# Editing a nanobody against an Sm domain-containing protein

An arginine, long and positively charged, stands beside a largely hydrophobic patch on an Sm domain-containing protein from Debaryomycetaceae. That site was the target of a 125-residue nanobody. All structures here were predicted, and every verdict on binding was computed from them rather than measured.

Target sequence: MTGLSPESLISAQMHVTITDCRNFDGILTAIDPFGNLLLSETYEISKDKFDDSKVHQRKIGLVSIPRSTIKSIKVDKRTHERIFKS

Starting nanobody: QVQLQESGGGLVQPGGSLRLSCAASGFSSIFDIVGWFRQAPGKEREFVAASPWLIEASNYADSVKGRFTISTDNAKNTVYLQMNSLNSGDTAVYYCAAMRASRKGYLSPEGYDYWGQGTQVTVSS

Folding the sequences together gives this model.
Amino acid sequence: MTGLSPESLISAQMHVTITDCRNFDGILTAIDPFGNLLLSETYEISKDKFDDSKVHQRKIGLVSIPRSTIKSIKVDKRTHERIFKS
Amino acid sequence: QVQLQESGGGLVQPGGSLRLSCAASGFSSIFDIVGWFRQAPGKEREFVAASPWLIEASNYADSVKGRFTISTDNAKNTVYLQMNSLNSGDTAVYYCAAMRASRKGYLSPEGYDYWGQGTQVTVSS
Repeated sequence: MTGLSPESLISAQMHVTITDCRNFDGILTAIDPFGNLLLSETYEISKDKFDDSKVHQRKIGLVSIPRSTIKSIKVDKRTHERIFKS
Repeated sequence: QVQLQESGGGLVQPGGSLRLSCAASGFSSIFDIVGWFRQAPGKEREFVAASPWLIEASNYADSVKGRFTISTDNAKNTVYLQMNSLNSGDTAVYYCAAMRASRKGYLSPEGYDYWGQGTQVTVSS
């Protein structure tokens, strides 16, 4: 390995948290020149306000997430290893 | 243009904790890498930790694994290094560093294009 490139993360499953605390789970399909993420097969994930044991999923499909709204991105173990494989 | 400025260094007793901050700006991609390096007197600058800017993924030098945590806060344009269980071997000038997303190696200083001025951490009884 010799670093991180955008090509190495295309097709990765991503869990994206944005600044209003909404969560999206989808597949990274593209990154535009401004750093915005294009996710496919995307679901919005939320907890029920009255029953913490329930999780709601809403299918959104294809979504563009503005770079400036991104709080954090979680990836699976395989993707983590690809980022840091040396 | 990426600009980096460290703060939070100081004198601490063995077993203590410090959190270093690095004010950072100019990152344009989730693939930009931020890292922490340190340099003890008479030694080469050595890798401590690295993370992509927004992706929760990190790697650590073996000597600090389990004790140090790198993190980023996009809203504050800040990179942190939380240092716990400090010992005398951690005494050094700590540098924040950054590279644009590339195929360069993240473990050595040569891969990083941008550097802060450093902040001193001293662990003594």

Numbering is sequential along each chain and follows no antibody scheme. In the starting model, the nanobody's CDR1 lay against target L9, I31 and L37. CDR2 reached the arginine, R67, paired with the target strand at I73, and met the helix carrying H80, I83 and F84. CDR3 touched target L4 and F84.

Each design edited the nanobody and was compared with the incumbent, the best design up to that point.

## I30→V and I55→V

After I30→V in CDR1 and I55→V in CDR2, predicted affinity was about the same. Each side chain lost a carbon. V30 exchanged target I31 and L37 for R67, while V55 kept target I73 and V75 but no longer reached I83. Binder F31 picked up target M14 and L37, perhaps compensating. The starting design remained the incumbent.

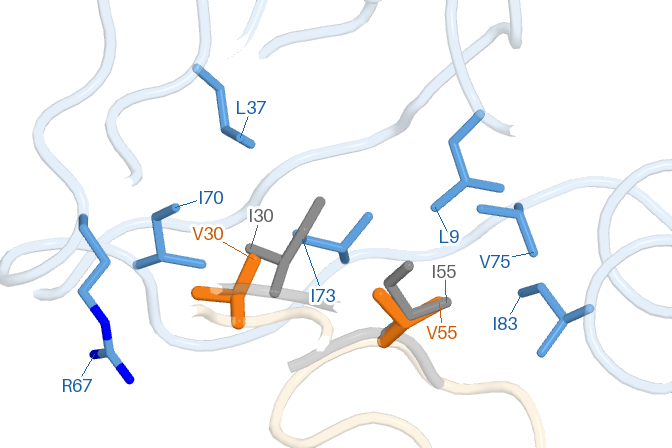
I30→V and I55→V with target L37, R67, I73 and I83; in close-ups, old side chains are gray, new ones orange and target residues blue. Dashes in these pictures mark polar contacts in a single prediction; the text goes by what most predictions agree on, which may be fewer bonds.

## F27→D and F31→Y

Computed against the incumbent, the CDR1 edits F27→D and F31→Y were negative for binding. F27 had only grazed target R67, and aspartate made no lasting contact. F31 had nestled among target L4, S5, P6, L9 and I31, whereas tyrosine retained only P6. Its hydroxyl may have been hard to accommodate in these greasy surroundings, though D27 could share the blame. Neither edit was kept.

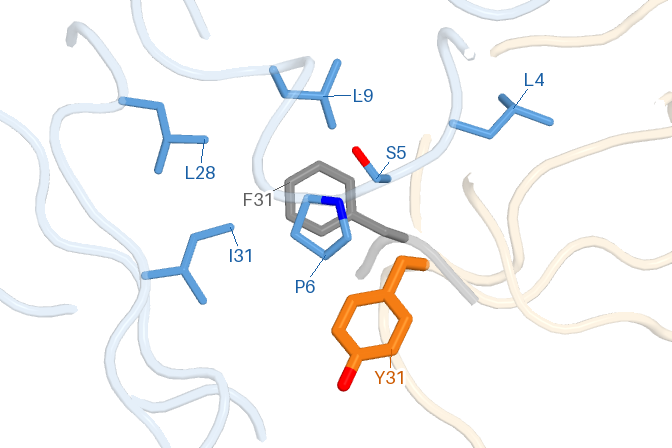
F31→Y with target L4, P6, L9 and I31.

## S102→T and L107→F

My read on the predictions for S102→T and L107→F, both in CDR3, was probably no real difference in affinity. Threonine preserved the backbone hydrogen bond to target L4 and added contact with S5. L107 had merely brushed target S86, and phenylalanine found no steady partner. The incumbent stayed.

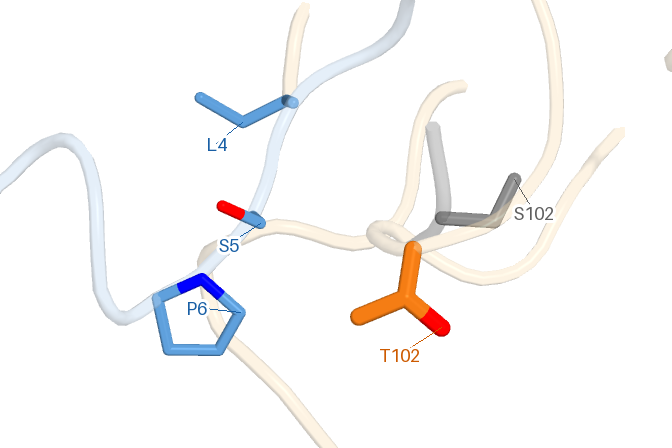
S102→T with target L4, S5 and P6.

## I30→V and L54→I

Predicted affinity following I30→V and the CDR2 edit L54→I turned out essentially unchanged. V30 again traded target I31 and L37 for R67. I54 shifted from target I70 toward S72 and I73, keeping its R67 contact and its backbone bond to I73. These conservative swaps seemed only to redistribute the packing, and were set aside.

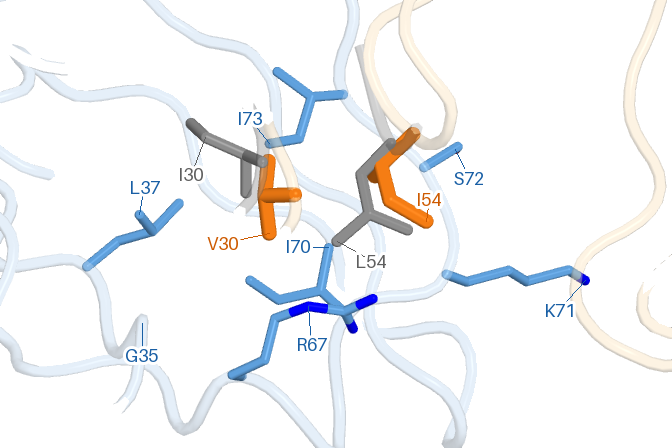
L54→I and I30→V with target L37, R67, I70 and I73.

## N59→F and S102→R

Adding N59→F in CDR2 and S102→R in CDR3 was expected to make binding weaker. F59 rested against target F84 as asparagine had, and R102 kept the backbone bond to target L4. Neither larger side chain found a new partner, and binder S58 lost its hydrogen bond to target H80, a possible cause of the decline. The pair was dropped.

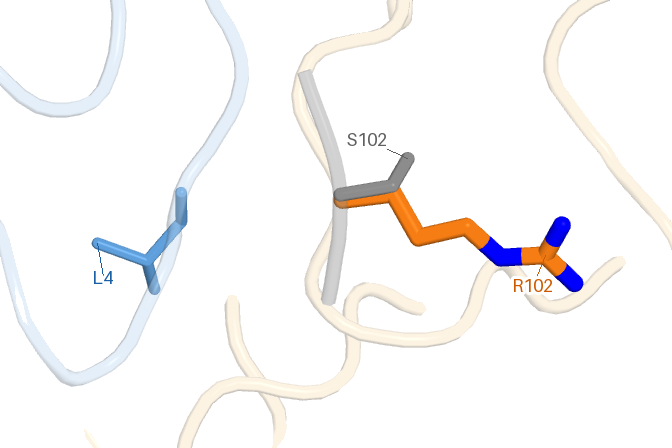
S102→R with target L4.

## S29→G and R100→P

Introducing S29→G in CDR1 and R100→P in CDR3 increased predicted affinity. S29 had scarcely reached target R67, but glycine hydrogen-bonded to it through the backbone. Glycine permits backbone angles that other residues resist, which may have helped. Position 100 had no steady target contact before or after, so any benefit from proline was presumably indirect, perhaps through stiffening the loop. This design became the incumbent.

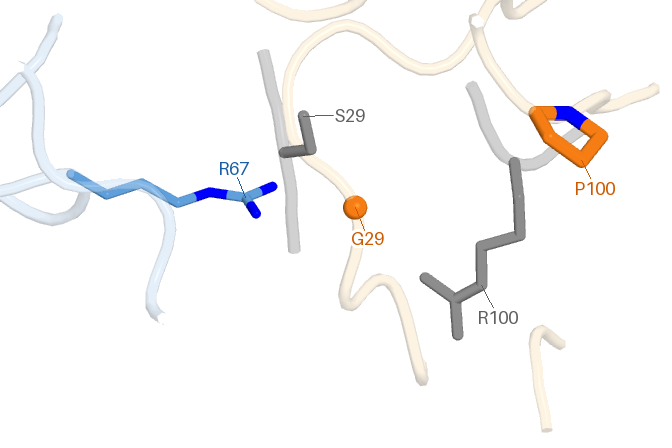
S29→G and R100→P with target R67.

## A57→L and A101→D

After A57→L in CDR2 and A101→D in CDR3, predicted affinity was lower. Leucine added target L4, V75 and I83 to alanine's H80 and F84. However, binder I55 lost V75 and I83, and binder E56 lost its hydrogen bond to target S72, suggesting crowding. The charged D101 also gave up alanine's backbone bond to target L4 and its contact with P6. Both edits were discarded.

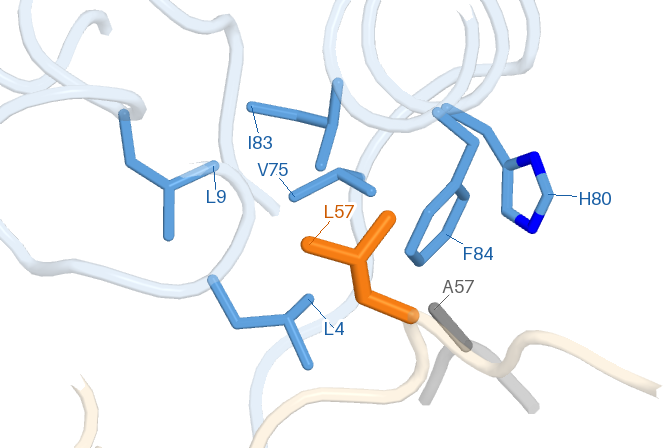
A57→L with target V75, H80, I83 and F84.

## I30→W and R103→Y

The computed comparison for I30→W in CDR1 and R103→Y in CDR3 was negative for binding. Tryptophan left target P6, reached L9, R67 and I73, and hydrogen-bonded to the G35 backbone. Tyrosine turned a glancing approach to target G3 and L4 into packing and a backbone bond to G3. Although binder K104 lost target M1, these richer contacts did not explain the decline. The incumbent held.

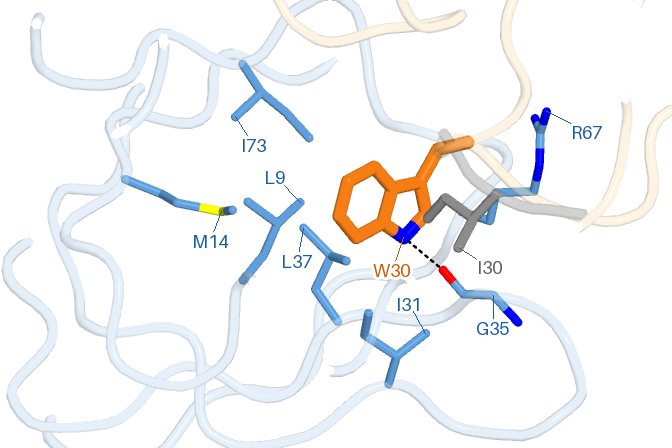
I30→W with target L9, G35, R67 and I73.

## L54→W and A57→S

I read the predictions for the CDR2 edits L54→W and A57→S as a probable loss in affinity. Tryptophan hydrogen-bonded to the target I70 backbone, but the nanobody's framework N74 lost its own bond there. Serine replaced alanine's packing against target H80 and F84 with a hydrogen bond to H80. The new polar contacts may not have repaid what they displaced, and neither edit was retained.

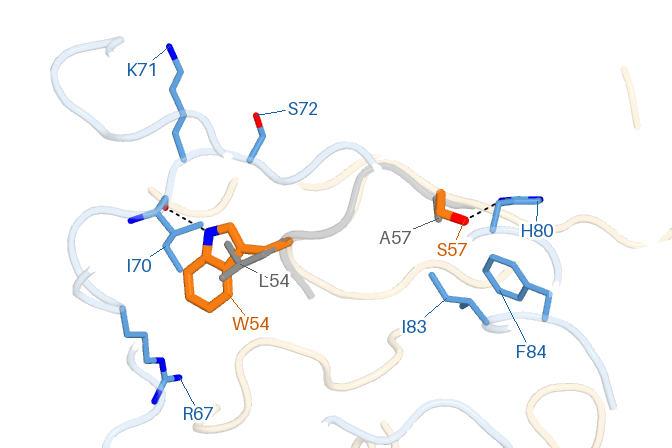
L54→W and A57→S with target I70, H80 and F84.

## I30→V and L54→N

Following I30→V and L54→N, modelled affinity turned out higher. V30 kept target G35, released P6, I31 and L37, and touched R67. Binder F31 gained L37, and the backbone of binder F27 bonded to R67. N54 preserved leucine's contact with target I70 and its backbone bond to I73.

Valine had appeared in neutral pairs before, which hinted at asparagine as the contributor, but the incumbent had since changed and neither edit was isolated. Both were carried forward.

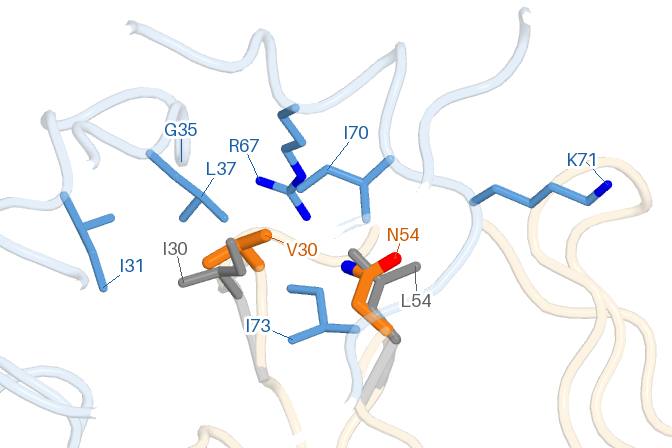
I30→V and L54→N with target G35, R67, I70 and I73.

## A50→P and I55→L

Adding A50→P and I55→L to CDR2 was predicted to make binding much weaker. A50 had lain just within reach of target F84, and I55 against I73, V75 and I83. The edited nanobody could not be placed reliably, so its contacts were unknown. Proline lacks a backbone NH and may have disturbed the strand leading into the loop, though leucine's different branching could also have mattered. Both were rejected.

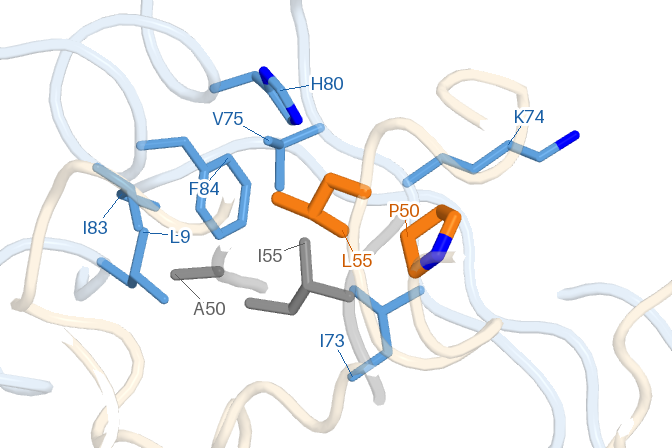
I55→L and A50→P with target I73, V75, I83 and F84.

## S28→T and A101→L

Introducing S28→T in CDR1 and A101→L in CDR3 raised computed affinity. Threonine kept serine's backbone bond to target R67 and also bonded to it through the side chain. Leucine gave up alanine's contact with target L4 and backbone bond to S5, reaching L9 and I83 instead. Those hydrophobic partners plausibly suited leucine, whereas aspartate here had found none. This pair formed the new incumbent.

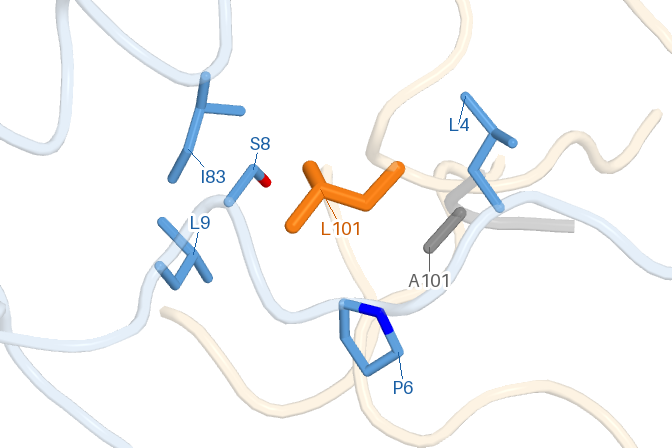
A101→L with target L4, L9 and I83.

## S58→I and R103→Y

After S58→I in CDR2 and R103→Y in CDR3, predicted affinity was far lower. Isoleucine lost serine's backbone bond to target H80 and only skimmed H80 and F84, perhaps being too bulky for that close approach. Y103 brushed target M1 and L4, where arginine had made no steady contact. Tyrosine had also featured in an earlier loss, so either edit could have contributed. Neither was kept.

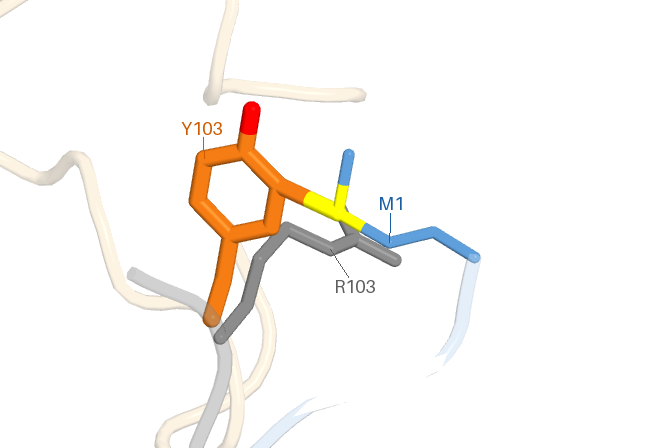
R103→Y with target M1.

## F31→M and E56→Y

Against the incumbent, F31→M in CDR1 and E56→Y in CDR2 were computed to be strongly negative for binding. F31 had sat among target L9, M14, I31, L37 and I73. E56 had hydrogen-bonded to target S72, lain against K74 and paired with the I73 backbone. No trustworthy arrangement emerged for the edited complex. Losing either the rigid ring or the acid beside a lysine could have been responsible, and the incumbent stood.

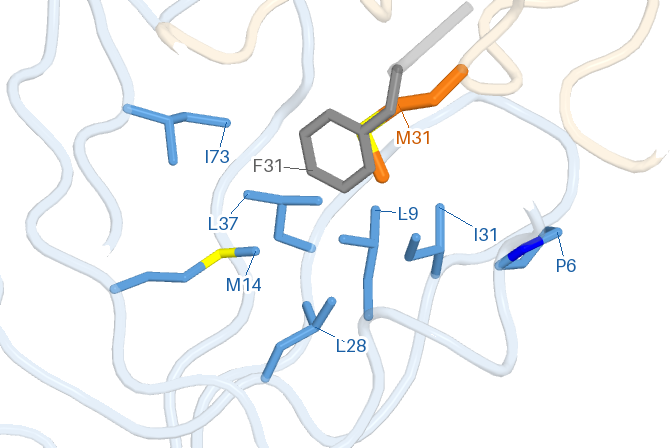
F31→M with target L9, M14, I31, L37 and I73.

## S58→G and P100→S

My reading of the models for S58→G in CDR2 and P100→S in CDR3 was a likely loss in affinity. Glycine kept the backbone bond to target H80, but neighboring binder A57 lost target F84. S100, like proline, had no steady target contact. Both edits allow more backbone freedom, which may have made the bound shape costlier to adopt. They were dropped.

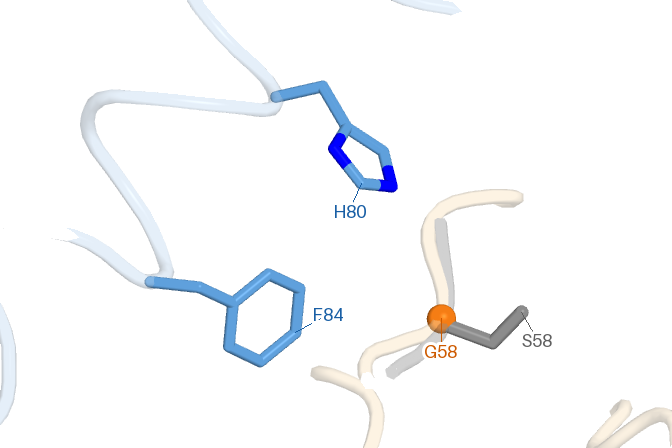
S58→G with target H80 and F84.

## F27→L and R103→E

Predicted affinity following F27→L in CDR1 and R103→E in CDR3 turned out much the same. F27 had grazed target P33, F34 and R67, and leucine grazed only R67. Glutamate reversed the charge at 103 but came only into faint contact with target T2, G3 and L4. Both side chains appeared peripheral, and the incumbent remained.

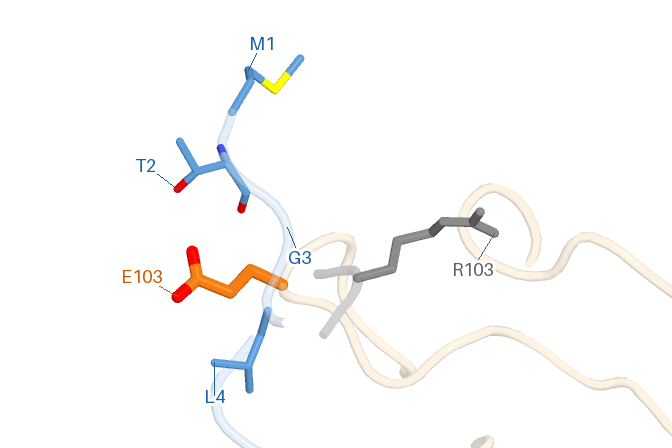
R103→E with target T2, G3 and L4.

## W53→R and Y106→N

Adding W53→R in CDR2 and Y106→N in CDR3 was expected to make binding tighter. W53 had lacked a steady target contact, and arginine brought a positive charge close to target R67, normally unfavorable. N106 stayed against target F84 while moving tyrosine's hydrogen bond from the F84 backbone to that of I83. The shorter side chain may have fitted better, but the contacts did not clearly account for the gain. Both edits were kept.

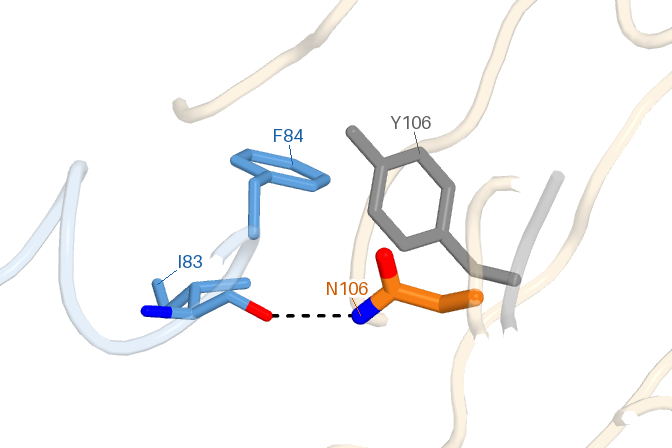
Y106→N with target I83 and F84.

## The final design

The best design carried S28→T, S29→G, I30→V, W53→R, L54→N, R100→P, A101→L and Y106→N. Its interface was modelled with confidence, and it was predicted to bind far better than the starting nanobody.

Final nanobody: QVQLQESGGGLVQPGGSLRLSCAASGFTGVFDIVGWFRQAPGKEREFVAASPRNIEASNYADSVKGRFTISTDNAKNTVYLQMNSLNSGDTAVYYCAAMPLSRKGNLSPEGYDYWGQGTQVTVSS

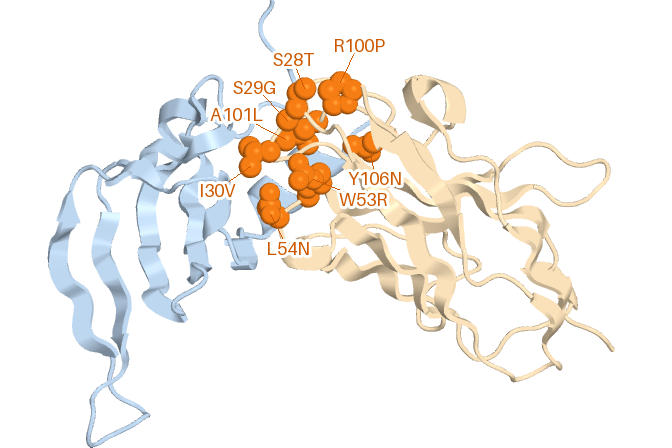
The final complex, with the target pale blue, the binder pale orange and side chains that differ from the start as orange spheres.

## What this target wants from a binder

The predictions favored hydrophobic side chains on the patch around target L9, I31, L37, I73 and I83: phenylalanine at binder 31, isoleucine at 55, leucine at 101 and a modest valine at 30. Beside target R67, they favored backbone hydrogen bonds from binder T28 and G29.

In CDR2, the preferred models kept binder N54 and E56 paired with the target I73 backbone, with the glutamate near S72 and K74. Target H80, I83 and F84 were met by compact binder residues, including P52, A57, S58, N59 and N106. Proline at binder 100 was favored despite making no steady contact.

Because edits came in pairs, the warnings are inferences. The predictions argued against tryptophan at binder 30 or 54, proline at 50, aspartate at 101, tyrosine at 103, and the replacements tried at 31, 56, 57 and 58. Overall, they favored side chains that left their neighbors' contacts in place over bulk that simply touched more of the target.